Single mutations in an antibody Fv designed against a HIRAN domain-containing protein

Target, a HIRAN domain-containing protein from Microbacteriaceae (possibly one domain of it): MTTWLTEEFIAGVQHEPLAVTFGEHDLILRRSDARRNGTPGYGAELEVVEGDVVLGYITPYSEHEHGAVRADQFTVALPVLHRTLDGALGEIL

Starting Fv: VH: EVQLVQSGGGLVKPGGSLRLSCAASGITISDYHMSWVRQAPGKGLEWVSVIGDNGETRYADSVKGRFTISRDNSKNTLYLQMNSLRAEDTAVYYCARTEFDDDGYGYFDYWGQGTLVTVSS VL: DIQMTQSPSSLSASVGDRVTITCRASQSIGDDLNWYQQKPGKAPKLLIYAADTLESGVPSRFSGSGSETEFTLTISSLHPDDFATYYCQQLDLEGPYTFGQGTKVEIK

Structure prediction before any mutation:
Amino acid sequence: MTTWLTEEFIAGVQHEPLAVTFGEHDLILRRSDARRNGTPGYGAELEVVEGDVVLGYITPYSEHEHGAVRADQFTVALPVLHRTLDGALGEIL
Amino acid sequence: EVQLVQSGGGLVKPGGSLRLSCAASGITISDYHMSWVRQAPGKGLEWVSVIGDNGETRYADSVKGRFTISRDNSKNTLYLQMNSLRAEDTAVYYCARTEFDDDGYGYFDYWGQGTLVTVSS
Amino acid sequence: DIQMTQSPSSLSASVGDRVTITCRASQSIGDDLNWYQQKPGKAPKLLIYAADTLESGVPSRFSGSGSETEFTLTISSLHPDDFATYYCQQLDLEGPYTFGQGTKVEIK
């Protein structure tokens, strides 16, 4: 089943964290307050977490496309735009 | 020494197309973000587009759907394909390296010499 | 989108004067604020990034300050080489990279 990265989906996960199995990874998606350089409105919508480690972020772009970026690239790489959750998780992992 | 040498400008009628080139030496452009910035005659600077080192692109709303930023890594050259040109696209166009430091602060540290695009009947 | 407003639009000054240019952002940008110098017929030149960090090779008479929405470029003692137009710029990674409208510094 394809999970689409819509604003409705993002808002739902921001309200209640989502547990996801992706390949051999057990992940938690949850609201992120991470920002580049501390500027409000810039940065992440969700973080992708395995255990206690943030692996990457989902970032705002449009109703149907959201950015995905690894945590160690968050401040320097343009997030890669994806329409599906699996696409975004593949980018991060 | 880093150099960004631009070409491809000129006079074009409204609705026409033009491709700008920015040939780099002293750096490998695929290792960096690269931007186009324009300046209408007697006016200020306006950012147009960026291509990231990972190939991702972003555009100013004023050019989205009409302009395409790209690069040819084998020629170490950045391009701006401009379609559906309008009079308000008349400007000097600069290419620039878009650098981000380790803390994520961004800036334009190297600039091309500029090339004039004139869109007129 | 973030609007960047510079003040003043132009000023006249003499060599040796202290010059202050301000830049206001329509919303908080932290310290993601750059300053560029541009002379007629030339590409812009980076002076300051991250609000207050001087680019290599830029004379120490240039300084930047501010955060959030209010930023200042100061030239402590104006030199003949400093007559130019100055631009502030907000630059977040994903864009848009918004410039102020510019401040022209002219010889009195």

Heavy- and light-chain residues carry the prefixes H: and L:, and target residues carry none. Numbering is sequential along each chain and follows no antibody scheme. Every structure and binding outcome here comes from prediction, and nothing was measured.

The site consists mostly of loops, with one stretch running from R36 to Y42 and another from F74 to P79, which continues into a strand at V80 and L81. In the starting model, CDR-H1 and CDR-H2 lie along V76 to L81, CDR-H3 meets N37, and CDR-L1 meets T39. CDR-L3 spans both stretches.

Variant 1. L:S28→N changes a CDR-L1 serine that only grazes T39 and P40. Predicted binding is improved. The asparagine packs against P40, so its longer side chain probably reaches a proline ring that serine leaves mostly uncovered. The mutation is carried forward, and this variant becomes the running best.

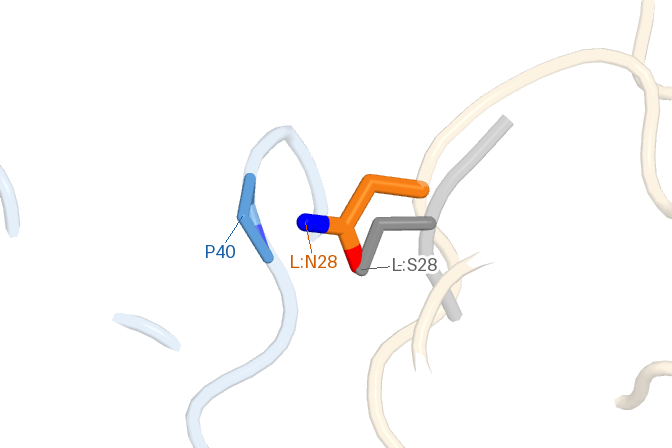
L:S28→N beside target P40, with the old side chain in gray, the new one in orange and the target in blue. Here and below, any dashes link polar atoms that lie close in one sampled model; the text counts only contacts that most of the models share.

Variant 2. H:G52→L adds a side chain in CDR-H2, where the glycine makes marginal contact with L78. Predicted binding is much weaker, and the running best is retained. No reliable pose is obtained, so the reason can only be inferred. Leucine may crowd L78 and keep neighbouring residues from reaching the target backbone.

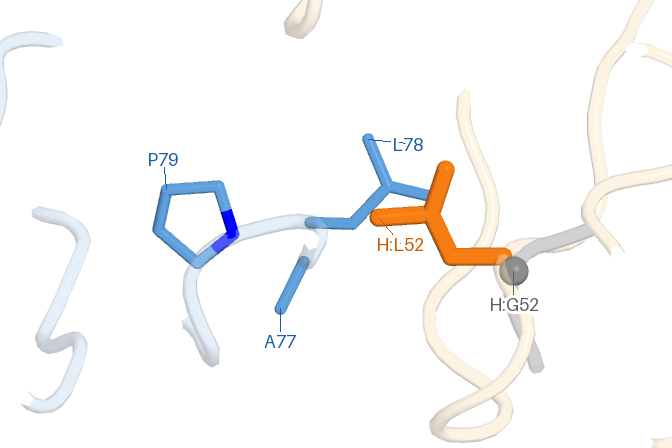
H:G52→L laid onto the earlier design's pose, with target A77, L78 and P79.

Variant 3. H:V50→L lengthens another CDR-H2 residue that lies just within reach of L78. The modelled interaction gets weaker, so the valine stays. The leucine does pack against L78, but added hydrophobic contact need not mean a better fit. The larger side chain may disturb how the surrounding residues settle around L78.

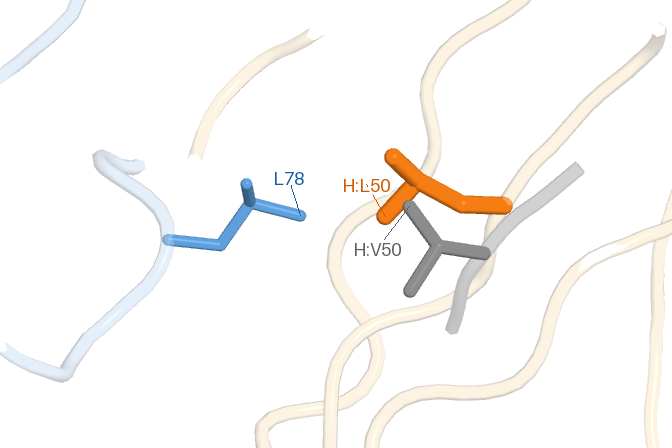
H:V50→L next to target L78.

Variant 4. H:H33→D replaces the CDR-H1 histidine that hydrogen-bonds to the backbone of V76. The mutation is predicted to be strongly deleterious and is discarded. The complex cannot be modelled with confidence. Aspartate is shorter and normally cannot donate a hydrogen bond, so it plausibly loses the link to V76 while putting a negative charge near a nonpolar part of the target.

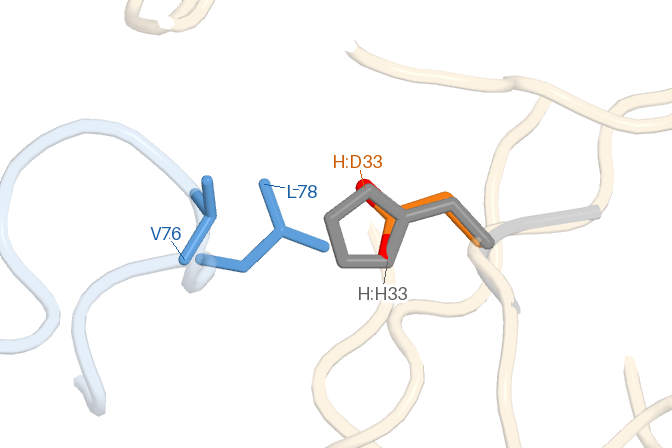
H:H33→D superimposed on the earlier design's pose, with target V76 and L78.

Variant 5. H:Y105→H alters a CDR-H3 tyrosine that, in the running best, packs against N37 and hydrogen-bonds to its backbone. Predicted binding is essentially unchanged, and the tyrosine is kept. Histidine preserves the packing without the hydrogen bond, which suggests that this bond contributes little and that a smaller ring is adequate.

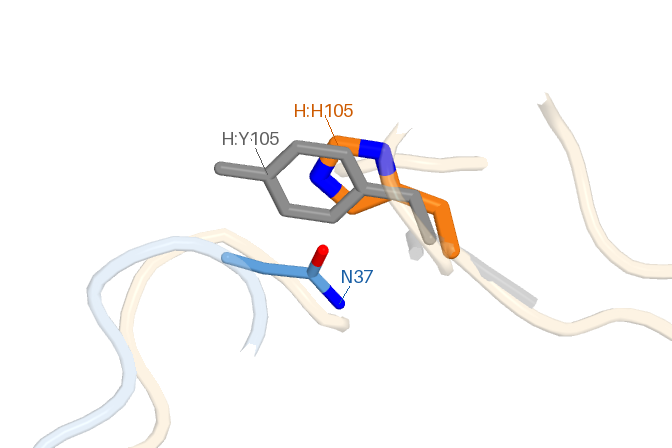
H:Y105→H beside target N37.

Variant 6. H:R58→Y exchanges a CDR-H2 arginine that packs against L78 and L81 and hydrogen-bonds to the backbone of P79. The modelled interaction gets far weaker, and the arginine remains. The variant has no dependable pose. Arginine can lay its flexible chain along leucines while its tip donates to a backbone carbonyl, a combination that a rigid tyrosine probably cannot reproduce here.

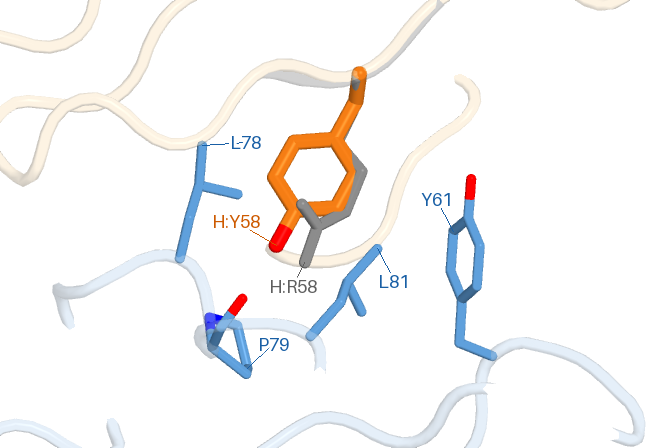
H:R58→Y placed on the earlier design's pose, with target Y61, L78, P79 and L81.

Variant 7. L:D32→N removes the charge from a CDR-L1 aspartate that hydrogen-bonds to N37 and packs against Y42. Predicted binding is stronger, and the variant becomes the running best. The asparagine keeps these contacts and also hydrogen-bonds to T39. Elsewhere, H:K64 gains a hydrogen bond to Y61, L:E94 gains one to T59, and L:I29 packs against Y42, while H:Y105 loses its bond to the N37 backbone. A neutral amide that both donates and accepts may suit this uncharged polar patch better than a carboxylate, although the wider rearrangement could also contribute.

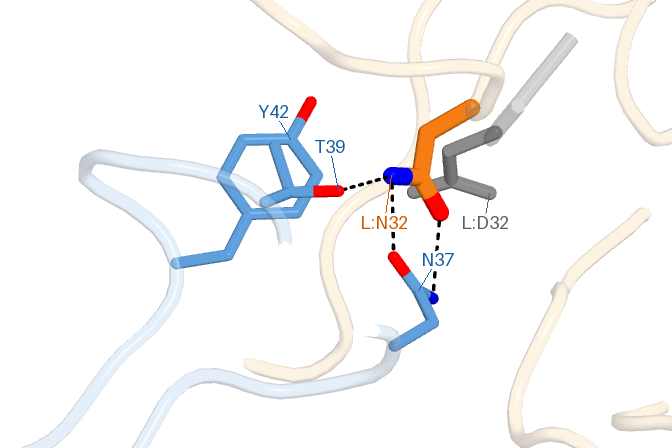
L:D32→N among target N37, T39 and Y42.

Variant 8. L:L91→I moves the branch point of a CDR-L3 side chain that scarcely contacts Y42. The mutation is predicted to be beneficial and joins the running best. Isoleucine is just as peripheral to Y42, so the contacts do not explain the gain. An effect on the shape of CDR-L3 is possible.

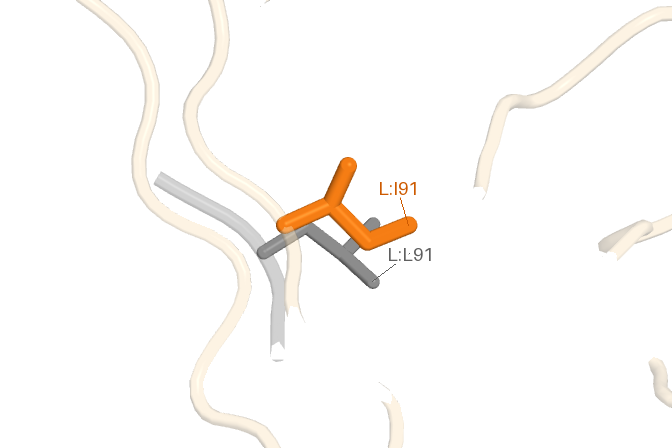
L:L91→I, with no target residue close enough to be drawn.

Variant 9. L:I29→T puts a smaller, polar residue at a CDR-L1 position that now only brushes T39 and Y42. The change is predicted to be neutral and is not adopted. Threonine packs against Y42 with no evident benefit. Both residues are β-branched, and that shared shape may be all this position needs.

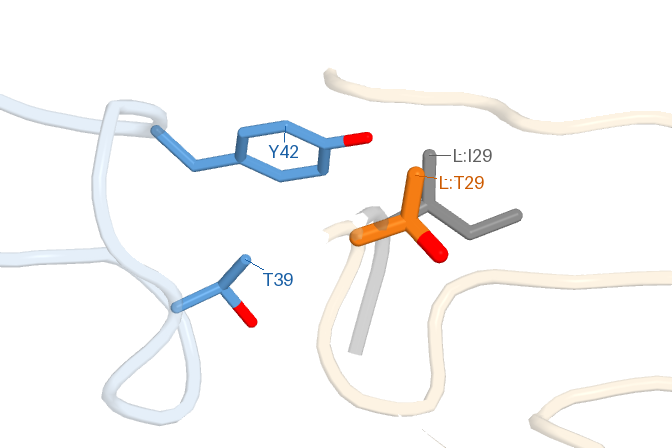
L:I29→T near target T39 and Y42.

Variant 10. H:F100→L replaces a CDR-H3 phenylalanine in faint contact with T75 and V76. Predicted binding is sharply reduced, leaving the running best as it was. No trustworthy pose emerges, and such slight contacts do not account for the size of the loss. The ring may support the conformation of CDR-H3 or fill space that leucine cannot.

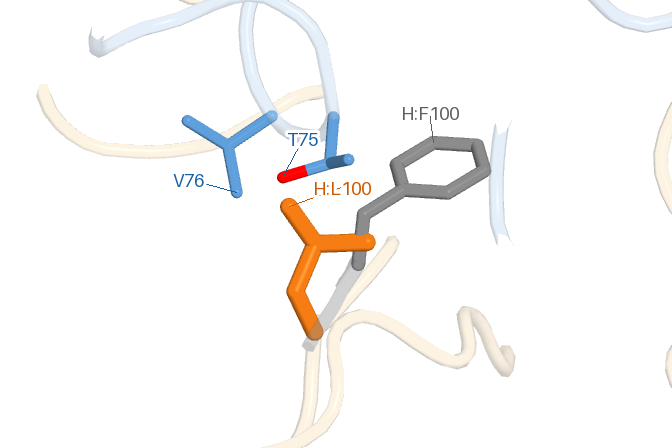
H:F100→L laid onto the earlier design's pose, with target T75 and V76.

Variant 11. H:H33→W puts a larger ring in place of the histidine bonded to the V76 backbone. The mutation is predicted to destabilize the complex severely and is set aside. The pose is again uncertain. Tryptophan can donate a hydrogen bond, but it is bulkier and holds its donor in a different place. Taken with variant 4, this suggests that the position needs both the size and the bonding geometry of histidine.

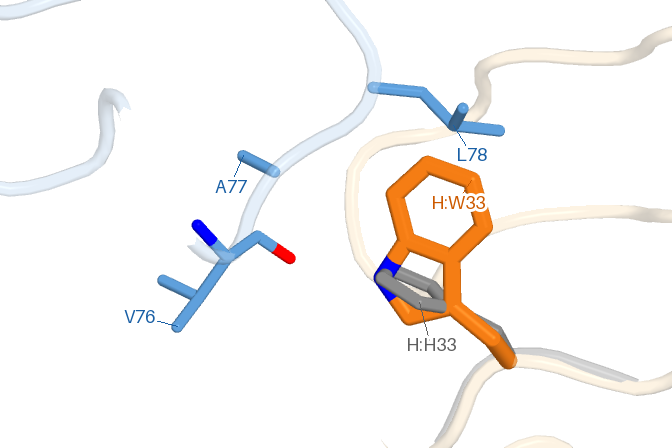
H:H33→W superimposed on the earlier design's pose, with target V76, A77 and L78.

Variant 12. L:E94→Y changes a CDR-L3 glutamate that packs against P79 in the running best. Predicted binding is reduced, and the glutamate is retained. The tyrosine makes broader contact, hydrogen-bonding to R36 and packing against R36, T59, P60 and P79. These additions may fail to offset the loss of negative charge near R36, with which the glutamate forms a salt bridge in the starting model.

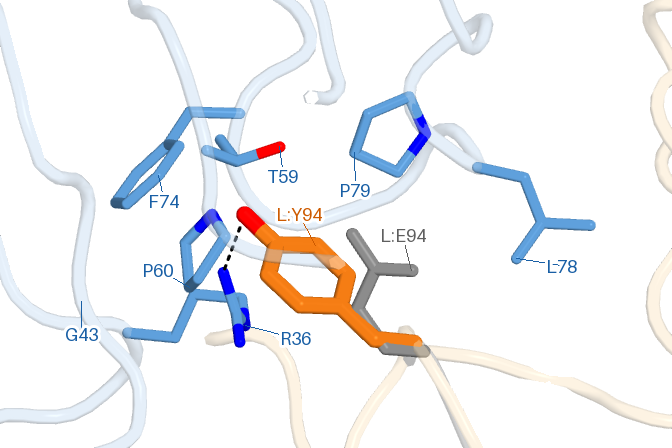
L:E94→Y with target R36, T59, P60 and P79 among the surrounding residues.

Variant 13. L:N32→D restores the original aspartate where asparagine hydrogen-bonds to N37 and T39 and packs against Y42. Predicted binding is much weaker, so the asparagine stays. The aspartate still bonds to N37 and T39, but the packing on Y42 disappears, as do the hydrogen bonds from the H:D103 backbone to N37. The direction agrees with variant 7. Since aspartate can also reach T39, the advantage of asparagine probably lies less in that bond than in its neutrality, perhaps because the acidic CDR-H3 meets the same target loop.

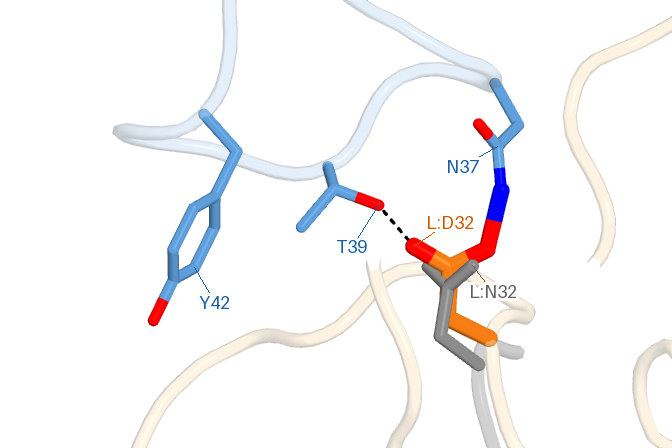
L:N32→D among target N37, T39 and Y42.

Variant 14. H:G104→D introduces a charged side chain at a CDR-H3 glycine that lightly touches N37 and T75. The modelled interaction gets much weaker, and the mutation is dropped. The variant cannot be placed reliably on the target. The loop may need the flexibility or small size of glycine, and another carboxylate directly after H:D102 and H:D103 could add repulsion.

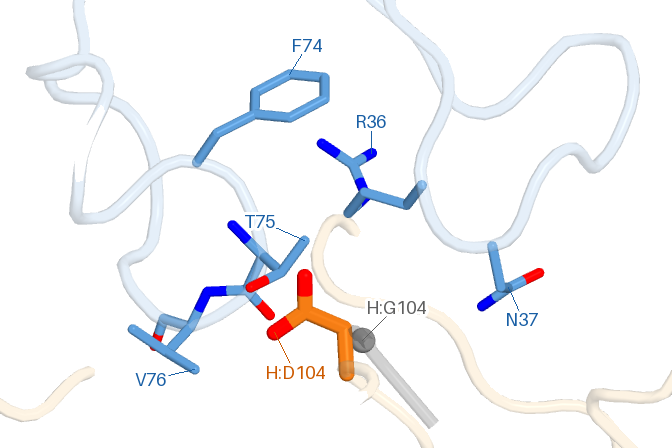
H:G104→D placed on the earlier design's pose, with target R36, N37, F74, T75 and V76.

Variant 15. L:L93→F enlarges the CDR-L3 leucine that packs against R36, V76, A77 and L78. The mutation is predicted to be deleterious and is not kept. Phenylalanine maintains these contacts and extends to T75 and P79, but neighbouring L:D92 loses its salt bridge with R36. The ring may shift R36 or CDR-L3 enough to cost more than the extra packing returns.

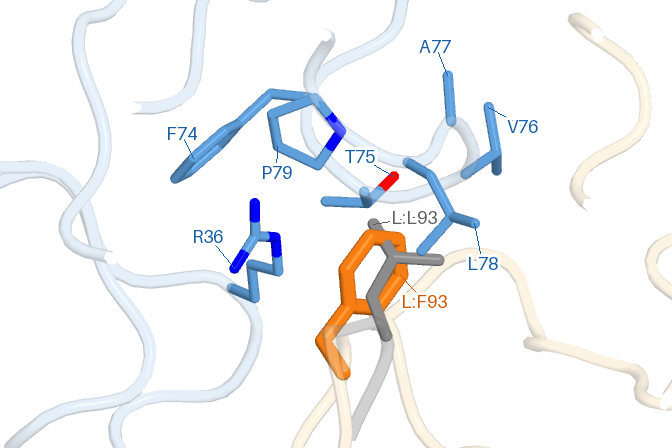
L:L93→F against target R36 and the stretch from F74 to P79.

The best design overall is variant 8, which carries L:S28→N + L:D32→N + L:L91→I and an unaltered heavy chain. Its predicted binding is much stronger than that of the starting Fv, and its interface is modelled with confidence.

Final Fv: VH: EVQLVQSGGGLVKPGGSLRLSCAASGITISDYHMSWVRQAPGKGLEWVSVIGDNGETRYADSVKGRFTISRDNSKNTLYLQMNSLRAEDTAVYYCARTEFDDDGYGYFDYWGQGTLVTVSS VL: DIQMTQSPSSLSASVGDRVTITCRASQNIGDNLNWYQQKPGKAPKLLIYAADTLESGVPSRFSGSGSETEFTLTISSLHPDDFATYYCQQIDLEGPYTFGQGTKVEIK

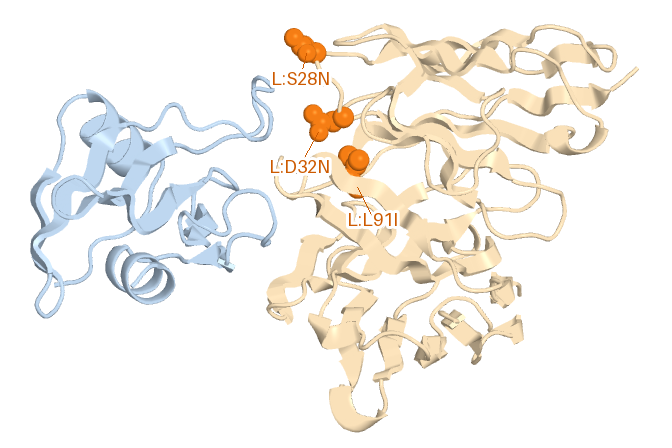
The whole final complex, with the target in pale blue, the binder in pale orange and the side chains that differ from the start as orange spheres.

The predictions favor a binder that hydrogen-bonds to the target backbone from V76 to P79 and fits closely around L78. In the final model, H:H33 bonds to V76, H:N54 to L78 and H:R58 to P79, with H:R58 also packing against Y61 and L81. The histidine and arginine are strongly preferred over the replacements tried. Around L78, the favored residues are glycine at H:52, valine at H:50 and leucine at L:93.

On the loop from R36 to Y42, the predictions favor neutral amides in CDR-L1, with L:N28 against P40 and L:N32 engaging N37, T39 and Y42. Negative charge appears better placed near R36, where L:D92 forms a salt bridge and glutamate is preferred to tyrosine at L:94. H:F100, H:G104 and L:I91 are favored despite little direct contact, possibly because they shape their loops, whereas H:105 and L:29 tolerate the conservative changes tried. The changes to avoid are aspartate at L:32, H:33 or H:104, and extra bulk along V76 to P79, where added contacts can accompany weaker predicted binding.